# Sequence variants of a minibinder against a COQ10 START domain protein

The target was the coenzyme Q-binding protein COQ10 START domain-containing protein from Hyphomicrobiales.

Target sequence: MPSNVFRFDESWDIPEATPQEVWEVLSDAELLPLWWGDVYKEVVPLDRKGKGVVGSRAKARARGALPYELNFIVEAAELEPGRLVVVKTFGDFDGLWRAELSPSGTGTHVKLIWQVTVLRPILKLLAPILRHAFAWNHRWTTPRGEAGLRRYLAQKNGRAA

Starting binder: NSPYAGLSNDELDEILDLLRAIADFFIEAAKEHGGADADEARYIAGRTLATIAEVEYILKQRQ

In silico complex, binder last:
Amino acid sequence: MPSNVFRFDESWDIPEATPQEVWEVLSDAELLPLWWGDVYKEVVPLDRKGKGVVGSRAKARARGALPYELNFIVEAAELEPGRLVVVKTFGDFDGLWRAELSPSGTGTHVKLIWQVTVLRPILKLLAPILRHAFAWNHRWTTPRGEAGLRRYLAQKNGRAA
Amino acid sequence: NSPYAGLSNDELDEILDLLRAIADFFIEAAKEHGGADADEARYIAGRTLATIAEVEYILKQRQ
């Protein structure tokens, strides 16, 4: 594994919604501040190719556990309704976020991969420190995403979160 | 033979800003957590502070 590439695996359980319902939320980047607002502060579309369209882009402003904001582009890279969302991100760090959805009872199991690639040479020198900061940030952001998605879909489906 | 010696002052200042934010965060995290999490935060803070000192030394020698 290249030393400038970091990978994190996680899973979410969303009992409140079917895979298609989860997919419709995950595939629409403009919804991120509504369900993952602890992290995503603002998302503005850069084109109007339509929701759920491969190649569509938006500009995101986000903040994790660490006290600084990131600005980056998100691009829908692969979309398979009810089954798969892959998003690429571009900025100081290039990223890949992959969500595989499968039925779990009446709800949805989401298998997640987050991979970050550090491209700037000055930031690569900081890889030993950045590895730990990314891992800590992942542990902070992902439970908040799971909880937020559950609340959002519970409310959308007429249930309390 | 520091790996940071080939960087410009602007580049060194940029990484110092990031390193200081990281160090400040993990110093505080070490106080707020216990057990393994506090140990990890102290480790990250310590490594970060050592790097800050190295970069600051280089900048001082260029003045």
């Amino acid at each position: 594994m290249p030393s400038n590439v970091f990978r994190f695996d996680e899973s979410w359980d969303i009992p409140e919604a079917t895979p298609q319902e989860v997919w419709e939320v995950l595939s629409d980047a403009e919804l991120l501040p509504l369900w993952w607002g602890d992290v995503y502060k603002e998302v503005v579309p850069l084109d109007r190719k339509g929701k759920g369209v491969v190649g569509s882009r938006a500009k995101a402003r986000a903040r994790g556990a660490l006290p600084y904001e990131l600005n980056f582009i998100v691009e829908a890279a692969e979309l398979e309704p009810g089954r798969l969302v892959v998003v690429k991100t571009f900025g100081d760090f290039d990223g890949l976020w992959r969500a595989e959805l499968s039925p779990s009872g009446t709800g949805t199991h989401v298998k997640l991969i987050w991979q970050v690639t550090v491209l700037r040479p000055i930031l690569k020198l900081l890889a030993p420190i950045l590895r730990h900061a990314f891992a800590w940030n992942h542990r902070w952001t992902t439970p908040r995403g799971e909880a937020g998605l559950r609340r959002y879909l519970a409310q959308k489906n007429g249930r309390a979160a | 033979n520091s790996p940071y010696a080939g960087l410009s002052n602007d580049e060194l200042d940029e990484i110092l800003d990031l390193l200081r934010a990281i160090a400040d965060f993990f110093i505080e995290a070490a106080k707020e957590h216990g057990g393994a999490d506090a140990d990890e935060a102290r480790y990250i803070a310590g490594r970060t502070l050592a790097t800050i000192a190295e970069v600051e030394y280089i900048l001082k020698q260029r003045q």

Every structure and outcome here reflects how a prediction model saw the interface, and none was measured in a lab.

Step 1. Leu18Ala, in the binder's first helix, gave a poorer predicted binder than the start. The leucine had grazed target Tyr68, Leu123, Leu126 and Leu130, whereas alanine reached only Leu123 and Leu126. Even light nonpolar contact may have been useful here, although other contacts shifted too, and binder Asp37 lost its salt bridge to target Arg139. The start remained the parent sequence, the best design so far and the basis for the next edit.

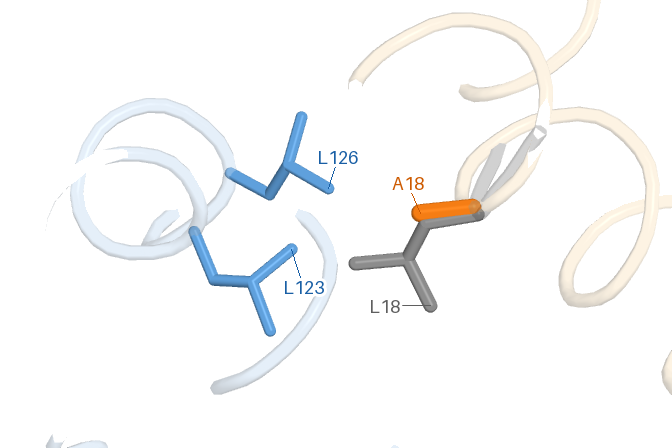
Leu18Ala beside target Leu123 and Leu126, with the old binder laid onto the new pose, the old side chain gray, the new one orange and target residues blue. Only one of the repeated predictions is pictured each time, with dashes for its possible hydrogen bonds; the text counts only contacts that most of the models share.

Step 2. With Phe26Trp, also in the first helix, the modelled interaction got much weaker. Both rings lay against target Ala133 and Trp136, but binder Asp37 again lost its salt bridge. The larger indole may have fitted awkwardly, though the contacts did not explain so large a drop.

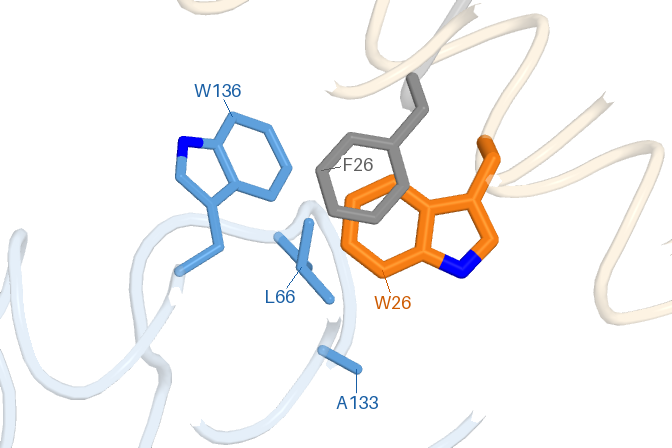
Phe26Trp with target Leu66, Ala133 and Trp136.

Step 3. Glu11Gln/Ile15Ser/His33Ser was predicted to bind more weakly than the parent sequence. Binder Gln11 only brushed target Ile122, Ser15 kept Ile122 but lost Leu126, and Ser33, in a binder loop, gave up most of the histidine's contact with target Trp136. Thinner coverage of these hydrophobic side chains was a likely cause, but no single edit could be blamed.

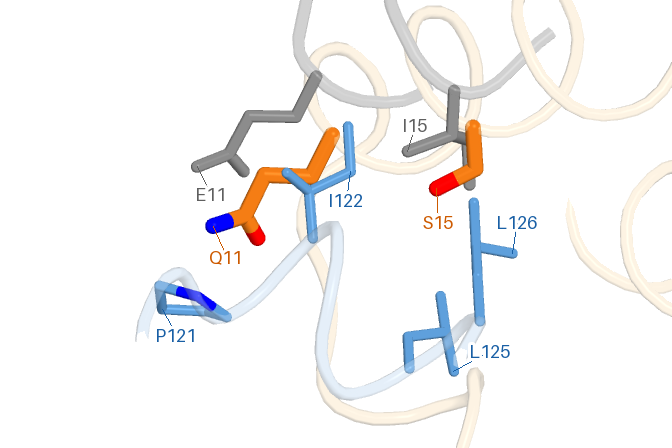
Ile15Ser and Glu11Gln near target Pro121, Ile122, Leu125 and Leu126.

Step 4. Phe26Met made a poorer predicted binder. Methionine kept target Trp136 but exchanged Ala133 for His132, while binder Tyr43 lost its own contact with His132 and the Asp37 salt bridge disappeared. A flexible chain apparently could not stand in for the flat phenyl ring.

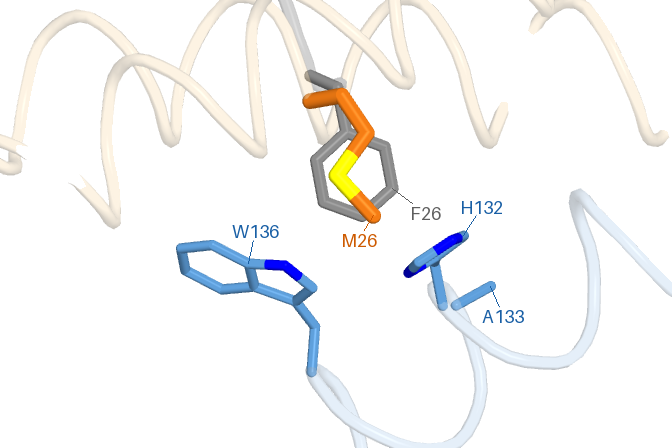
Phe26Met with target His132, Ala133 and Trp136.

Step 5. For Tyr4His/Ile15Gly/Ala29Leu, predicted binding was far weaker. In the parent sequence, Tyr4 had rested on target Leu125 and Leu126, Ile15 on Ile122 and Leu126, and Ala29 on Trp136. The variant could not be placed reliably, so its contacts were unknown. Glycine removes a side chain and tends to destabilize helices, and leucine might have crowded Trp136, but neither effect was isolated.

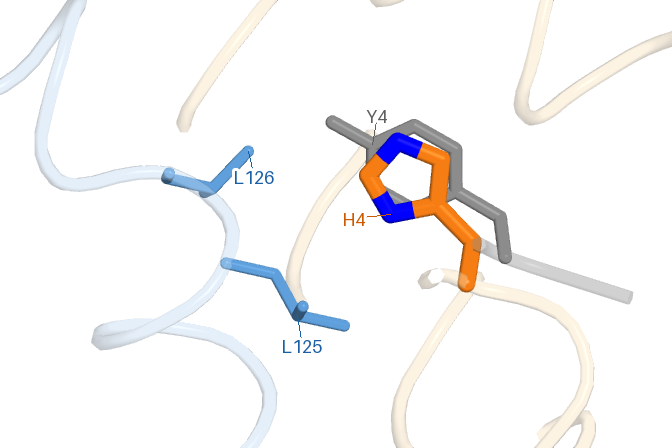
Tyr4His near target Leu125 and Leu126.

Step 6. Phe26Ile weakened the modelled interaction greatly. Isoleucine lost target Ala133 and Trp136 and merely skimmed Leu66. Distant contacts changed as well: binder Leu7 left target Ile122, and binder Glu32 formed a salt bridge with target Arg63, suggesting a shifted pose. With tryptophan, methionine and isoleucine all faring worse, position 26 seemed to need phenylalanine's shape as well as its hydrophobicity.

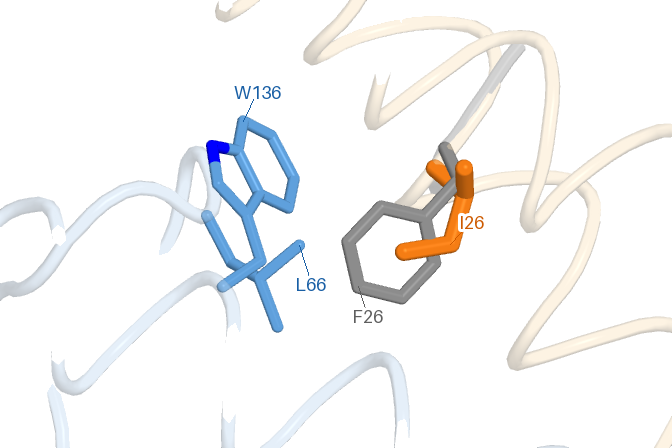
Phe26Ile with target Leu66 and Trp136, the old binder laid onto the new pose.

Step 7. Leu19Ala left predicted binding about the same. This first-helix position lost its contact with target Leu126, but binder Leu18 settled against that residue and binder Thr48 met target Ile129, which may have compensated. The start was still the parent sequence.

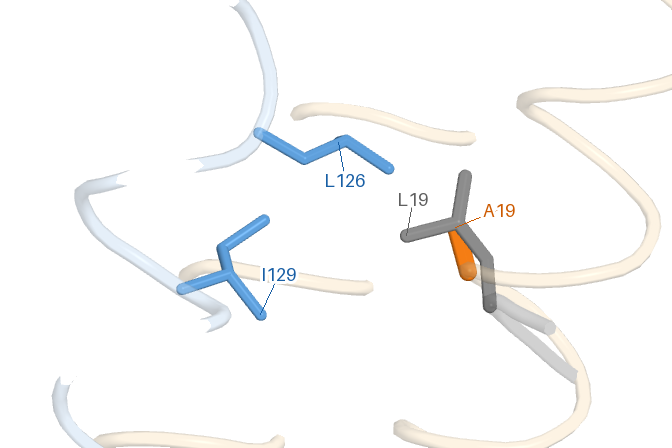
Leu19Ala near target Leu126 and Ile129.

Step 8. Arg47Met, in the binder's second helix, was predicted to bind more tightly. Arginine had made only glancing contact with target Pro128, Ile129 and His132, and methionine nestled against all of them. An uncharged, flexible side chain probably suited this largely nonpolar stretch of helix better. The variant became the parent sequence.

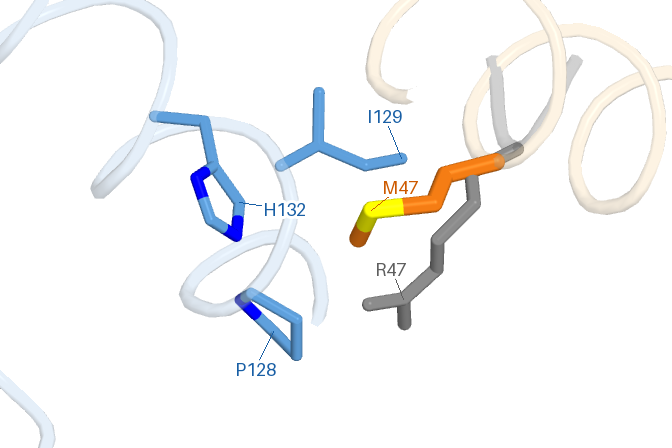
Arg47Met with target Pro128, Ile129 and His132.

Step 9. Glu14Asp/Phe26Trp/Thr48Ile was a much poorer predicted binder. The shorter Asp14 lost the salt bridge to target Arg120 and most of the contact with Ile122. Binder Trp26 added target Leu66, and Ile48 pressed against target Ile129, but binder Ile22 lost Ile129 and the N-terminal loop lost some packing. Phe26Trp had been costly alone in step 2, so it plausibly contributed here.

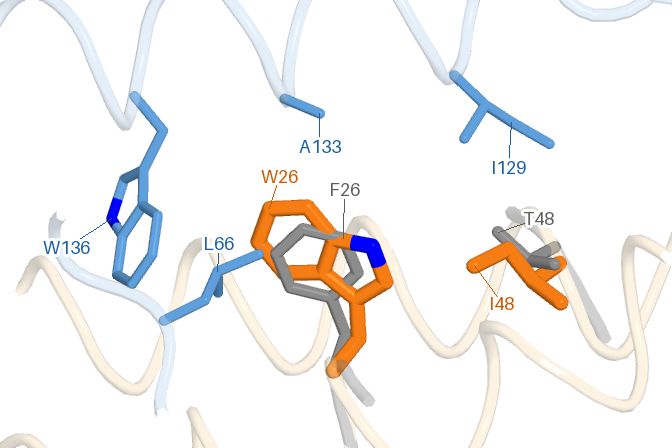
Phe26Trp and Thr48Ile with target Leu66, Ile129, Ala133 and Trp136, the old binder laid onto the new pose.

Step 10. After Ile15Trp, the modelled interaction was far weaker. Tryptophan retained target Ile122 and Leu126 and added Leu125, yet binder Tyr4 lost Leu126 and binder Glu14 lost its salt bridge to target Arg120. The bulky ring seemed to gain its extra contact at its neighbors' expense.

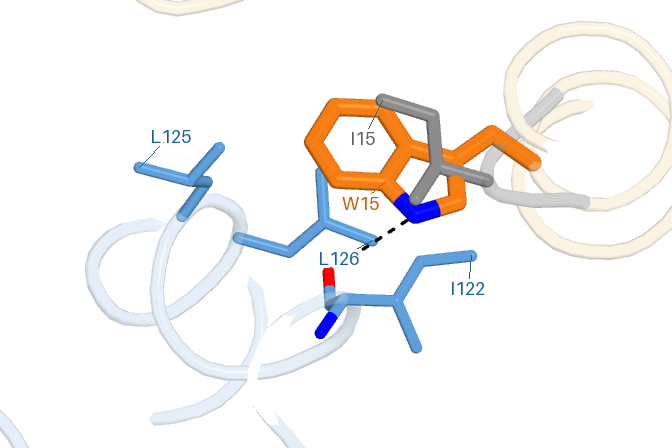
Ile15Trp with target Ile122, Leu125 and Leu126.

Step 11. Pro3Ile/Ile15Val/Phe25Tyr was predicted to bind about as tightly as the parent sequence. Binder Ile3 sat more firmly on target Leu125, and Val15 preserved the contacts with Ile122 and Leu126. Tyr25 kept the ring's place against the target's Ala65, Leu66, Pro67 and Trp136 and added a hydrogen bond to Trp136. Meanwhile, binder Glu40 traded its salt bridge with target Arg139 for a hydrogen bond to His132. The edits may have been neutral or offset each other, and none was kept at this step.

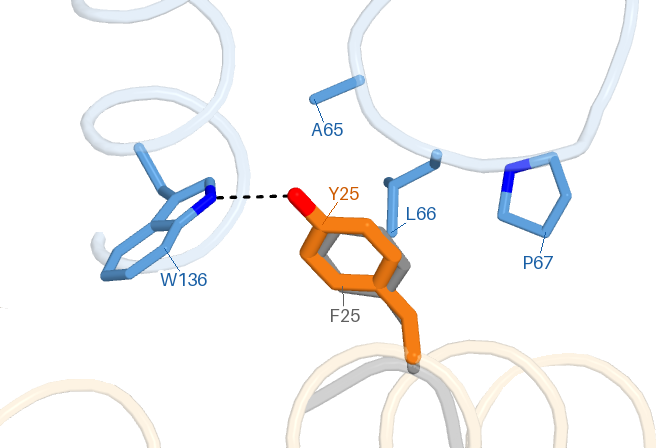
Phe25Tyr with target Ala65, Leu66, Pro67 and Trp136.

Step 12. Glu14His produced a poorer predicted binder. Glutamate had paired with target Arg120 while lying against Ile122, and histidine made no lasting contact with the target. Binder Leu7 also lost target Leu125. Since aspartate had also failed to hold the salt bridge, both the charge and the reach of glutamate appeared useful.

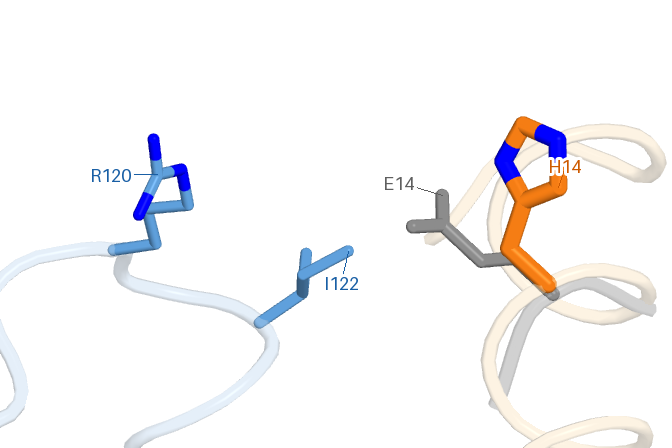
Glu14His near target Arg120 and Ile122.

Step 13. Glu40Lys, in the second helix, made no appreciable difference to the modelled interaction. Lysine still leaned on target Trp136, but put a positive charge near Arg139 where there had been a salt bridge. Tolerance of this reversal suggested that the pairing contributed little. The parent sequence kept Glu40.

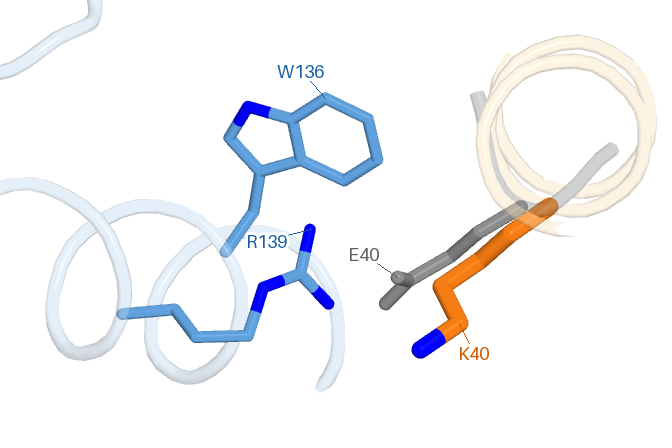
Glu40Lys with target Trp136 and Arg139.

Step 14. Ile22Leu, in the first helix, was a better predicted binder. Isoleucine had sat against target Ile129, whereas leucine lightly touched Leu66, Pro67 and Ile129. Binder Phe26 gained target Leu66, and Met47 lost target Pro128. The contacts offered no clear explanation, though leucine's different branching and greater helix preference may have helped. Leu22 joined Met47 in the parent sequence.

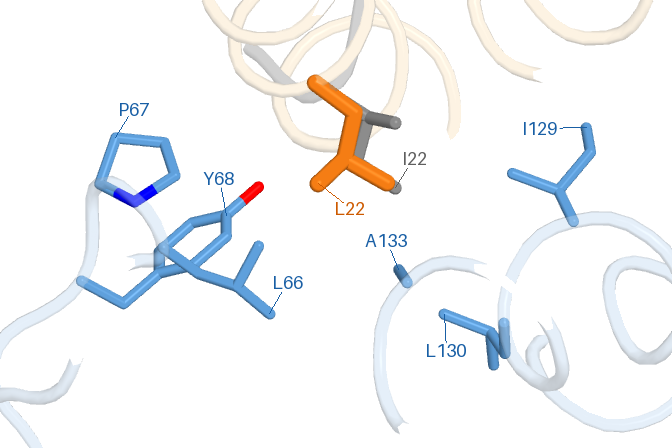
Ile22Leu among target Leu66, Pro67, Tyr68, Ile129, Leu130 and Ala133.

Step 15. Leu18Arg/Leu19Asp/Ile44Lys was predicted to bind far more weakly. Binder Leu18 had lightly touched target Tyr68, Leu123 and Leu126, Leu19 had rested on Leu126, and Ile44 on His132. No dependable arrangement emerged for the variant. Burying charges against this mostly nonpolar surface would be costly, a plausible reason for the combined result.

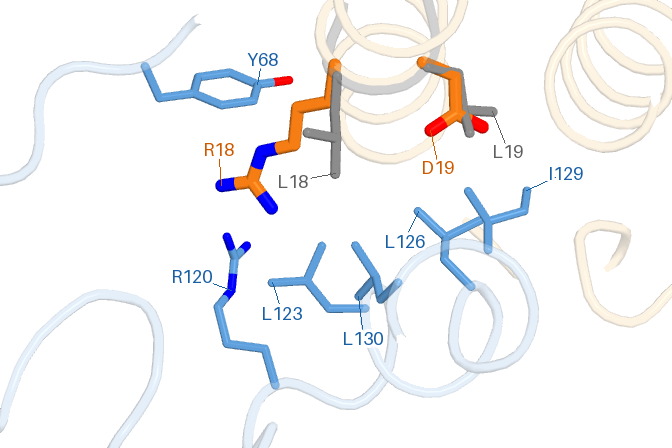
Leu18Arg and Leu19Asp near target Tyr68, Leu123, Leu126 and Ile129, the variant laid onto the earlier design's pose.

Step 16. With Phe25Tyr/Asp37Lys/Met47Leu, the modelled interaction got stronger. Binder Tyr25 again kept the phenylalanine's contacts and hydrogen-bonded to target Trp136. Lys37 lay against Trp136 just as Asp37 had in the parent sequence, where its salt bridge was already absent. Leu47 only grazed target Pro128, Ile129 and His132. The hydrogen bond was the obvious gain, but it had also appeared in step 11 with no net benefit, so the credit belonged to the set. All three edits were carried forward.

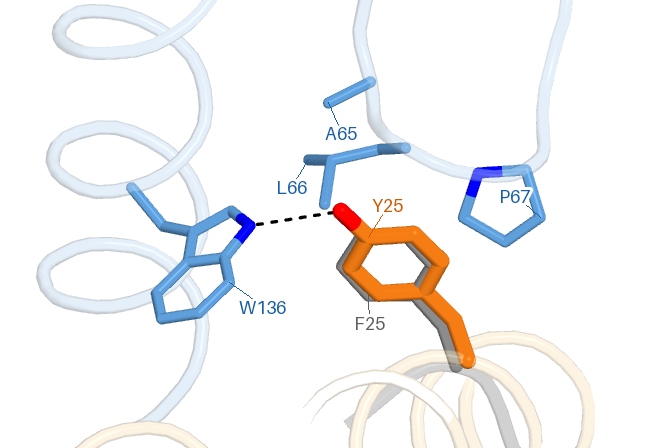
Phe25Tyr beside target Ala65, Leu66, Pro67 and Trp136.

Step 17. Tyr4Ile/Lys37Phe/Glu40Tyr weakened predicted binding. Binder Ile4 still touched target Leu125 but lost the tyrosine's hydrogen bond to that residue's backbone and its contact with Leu126. Phe37 lay on target Arg139 instead of Trp136. Tyr40 kept Trp136 and gave up the Arg139 salt bridge for packing and a hydrogen bond with target His132. That bridge had looked dispensable in step 13, so the losses at position 4 were a reasonable, if unproven, suspect.

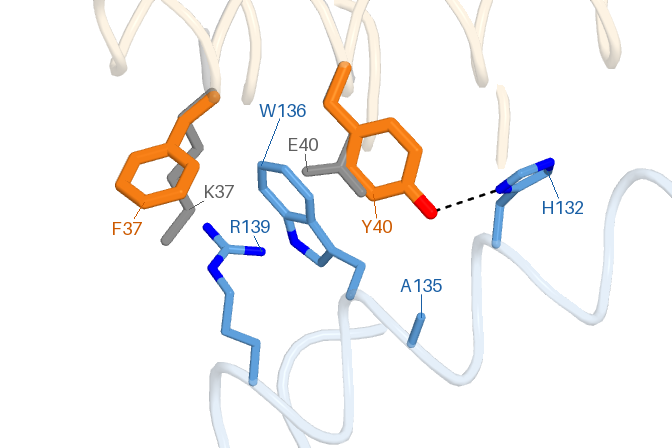
Glu40Tyr and Lys37Phe with target His132, Ala135, Trp136 and Arg139.

Step 18. Ile44Met, in the second helix, was a poorer predicted binder. Methionine kept target His132 and added Ile129, and binder Leu22, Leu47 and Thr48 also gained packing. However, binder Ile15 lost target Ile122, and Phe26 lost target Ala133. Those first-helix contacts may have been worth more than the new ones, and the edit was dropped.

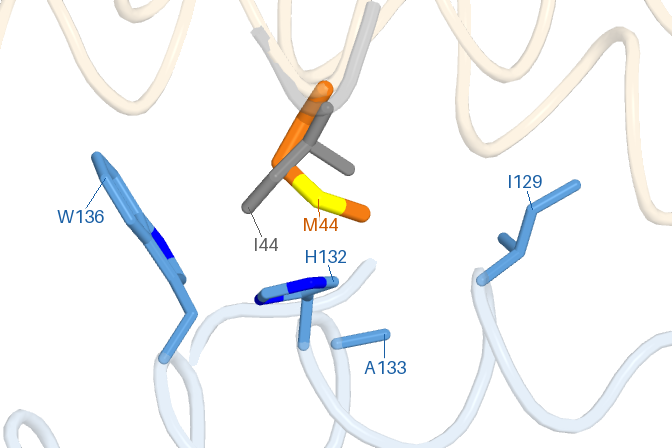
Ile44Met with target Ile129, His132, Ala133 and Trp136.

The best design overall came from step 16 and differed from the start by Ile22Leu/Phe25Tyr/Asp37Lys/Arg47Leu. It was a far better predicted binder than the start, with a confidently modelled interface.

Final binder: NSPYAGLSNDELDEILDLLRALADYFIEAAKEHGGAKADEARYIAGLTLATIAEVEYILKQRQ

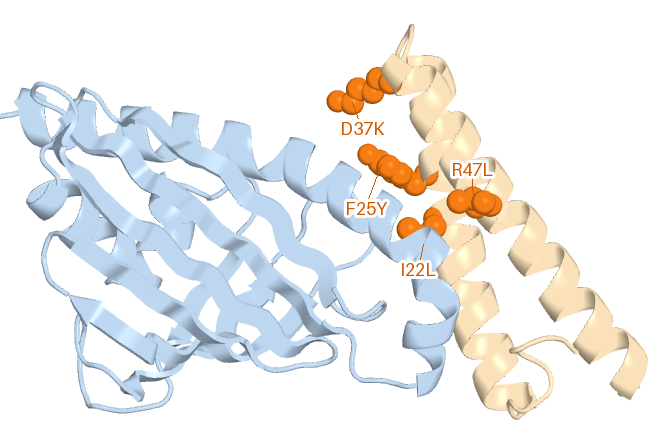
The whole final complex, with the target pale blue, the binder pale orange and the side chains that differ from the start as orange spheres.

For this target, the predictions favored well-fitted nonpolar side chains along the helical surface from Ile122 to Trp136 and the loop from Ala65 to Tyr68. At one end, binder Tyr4, Leu7 and a medium-sized aliphatic residue at 15 covered target Ile122, Leu125 and Leu126, while Glu14 reached target Arg120. At the other, binder Phe26 and an aromatic ring at 25 spanned the target loop and Trp136. Between them, the predictions preferred leucine at binder positions 18 and 22, isoleucine at 44 against target His132, and an uncharged, nonpolar side chain at 47. Binder positions 19 and 40 were more forgiving, accepting alanine and lysine respectively.

The predictions argued against replacing Phe26, putting a bulky ring at 15 or losing the glutamate at 14. Combinations that stripped down position 15 or put charges at 18, 19 and 44 also fared poorly. Extra contacts tended not to improve predicted binding when established ones were lost in exchange.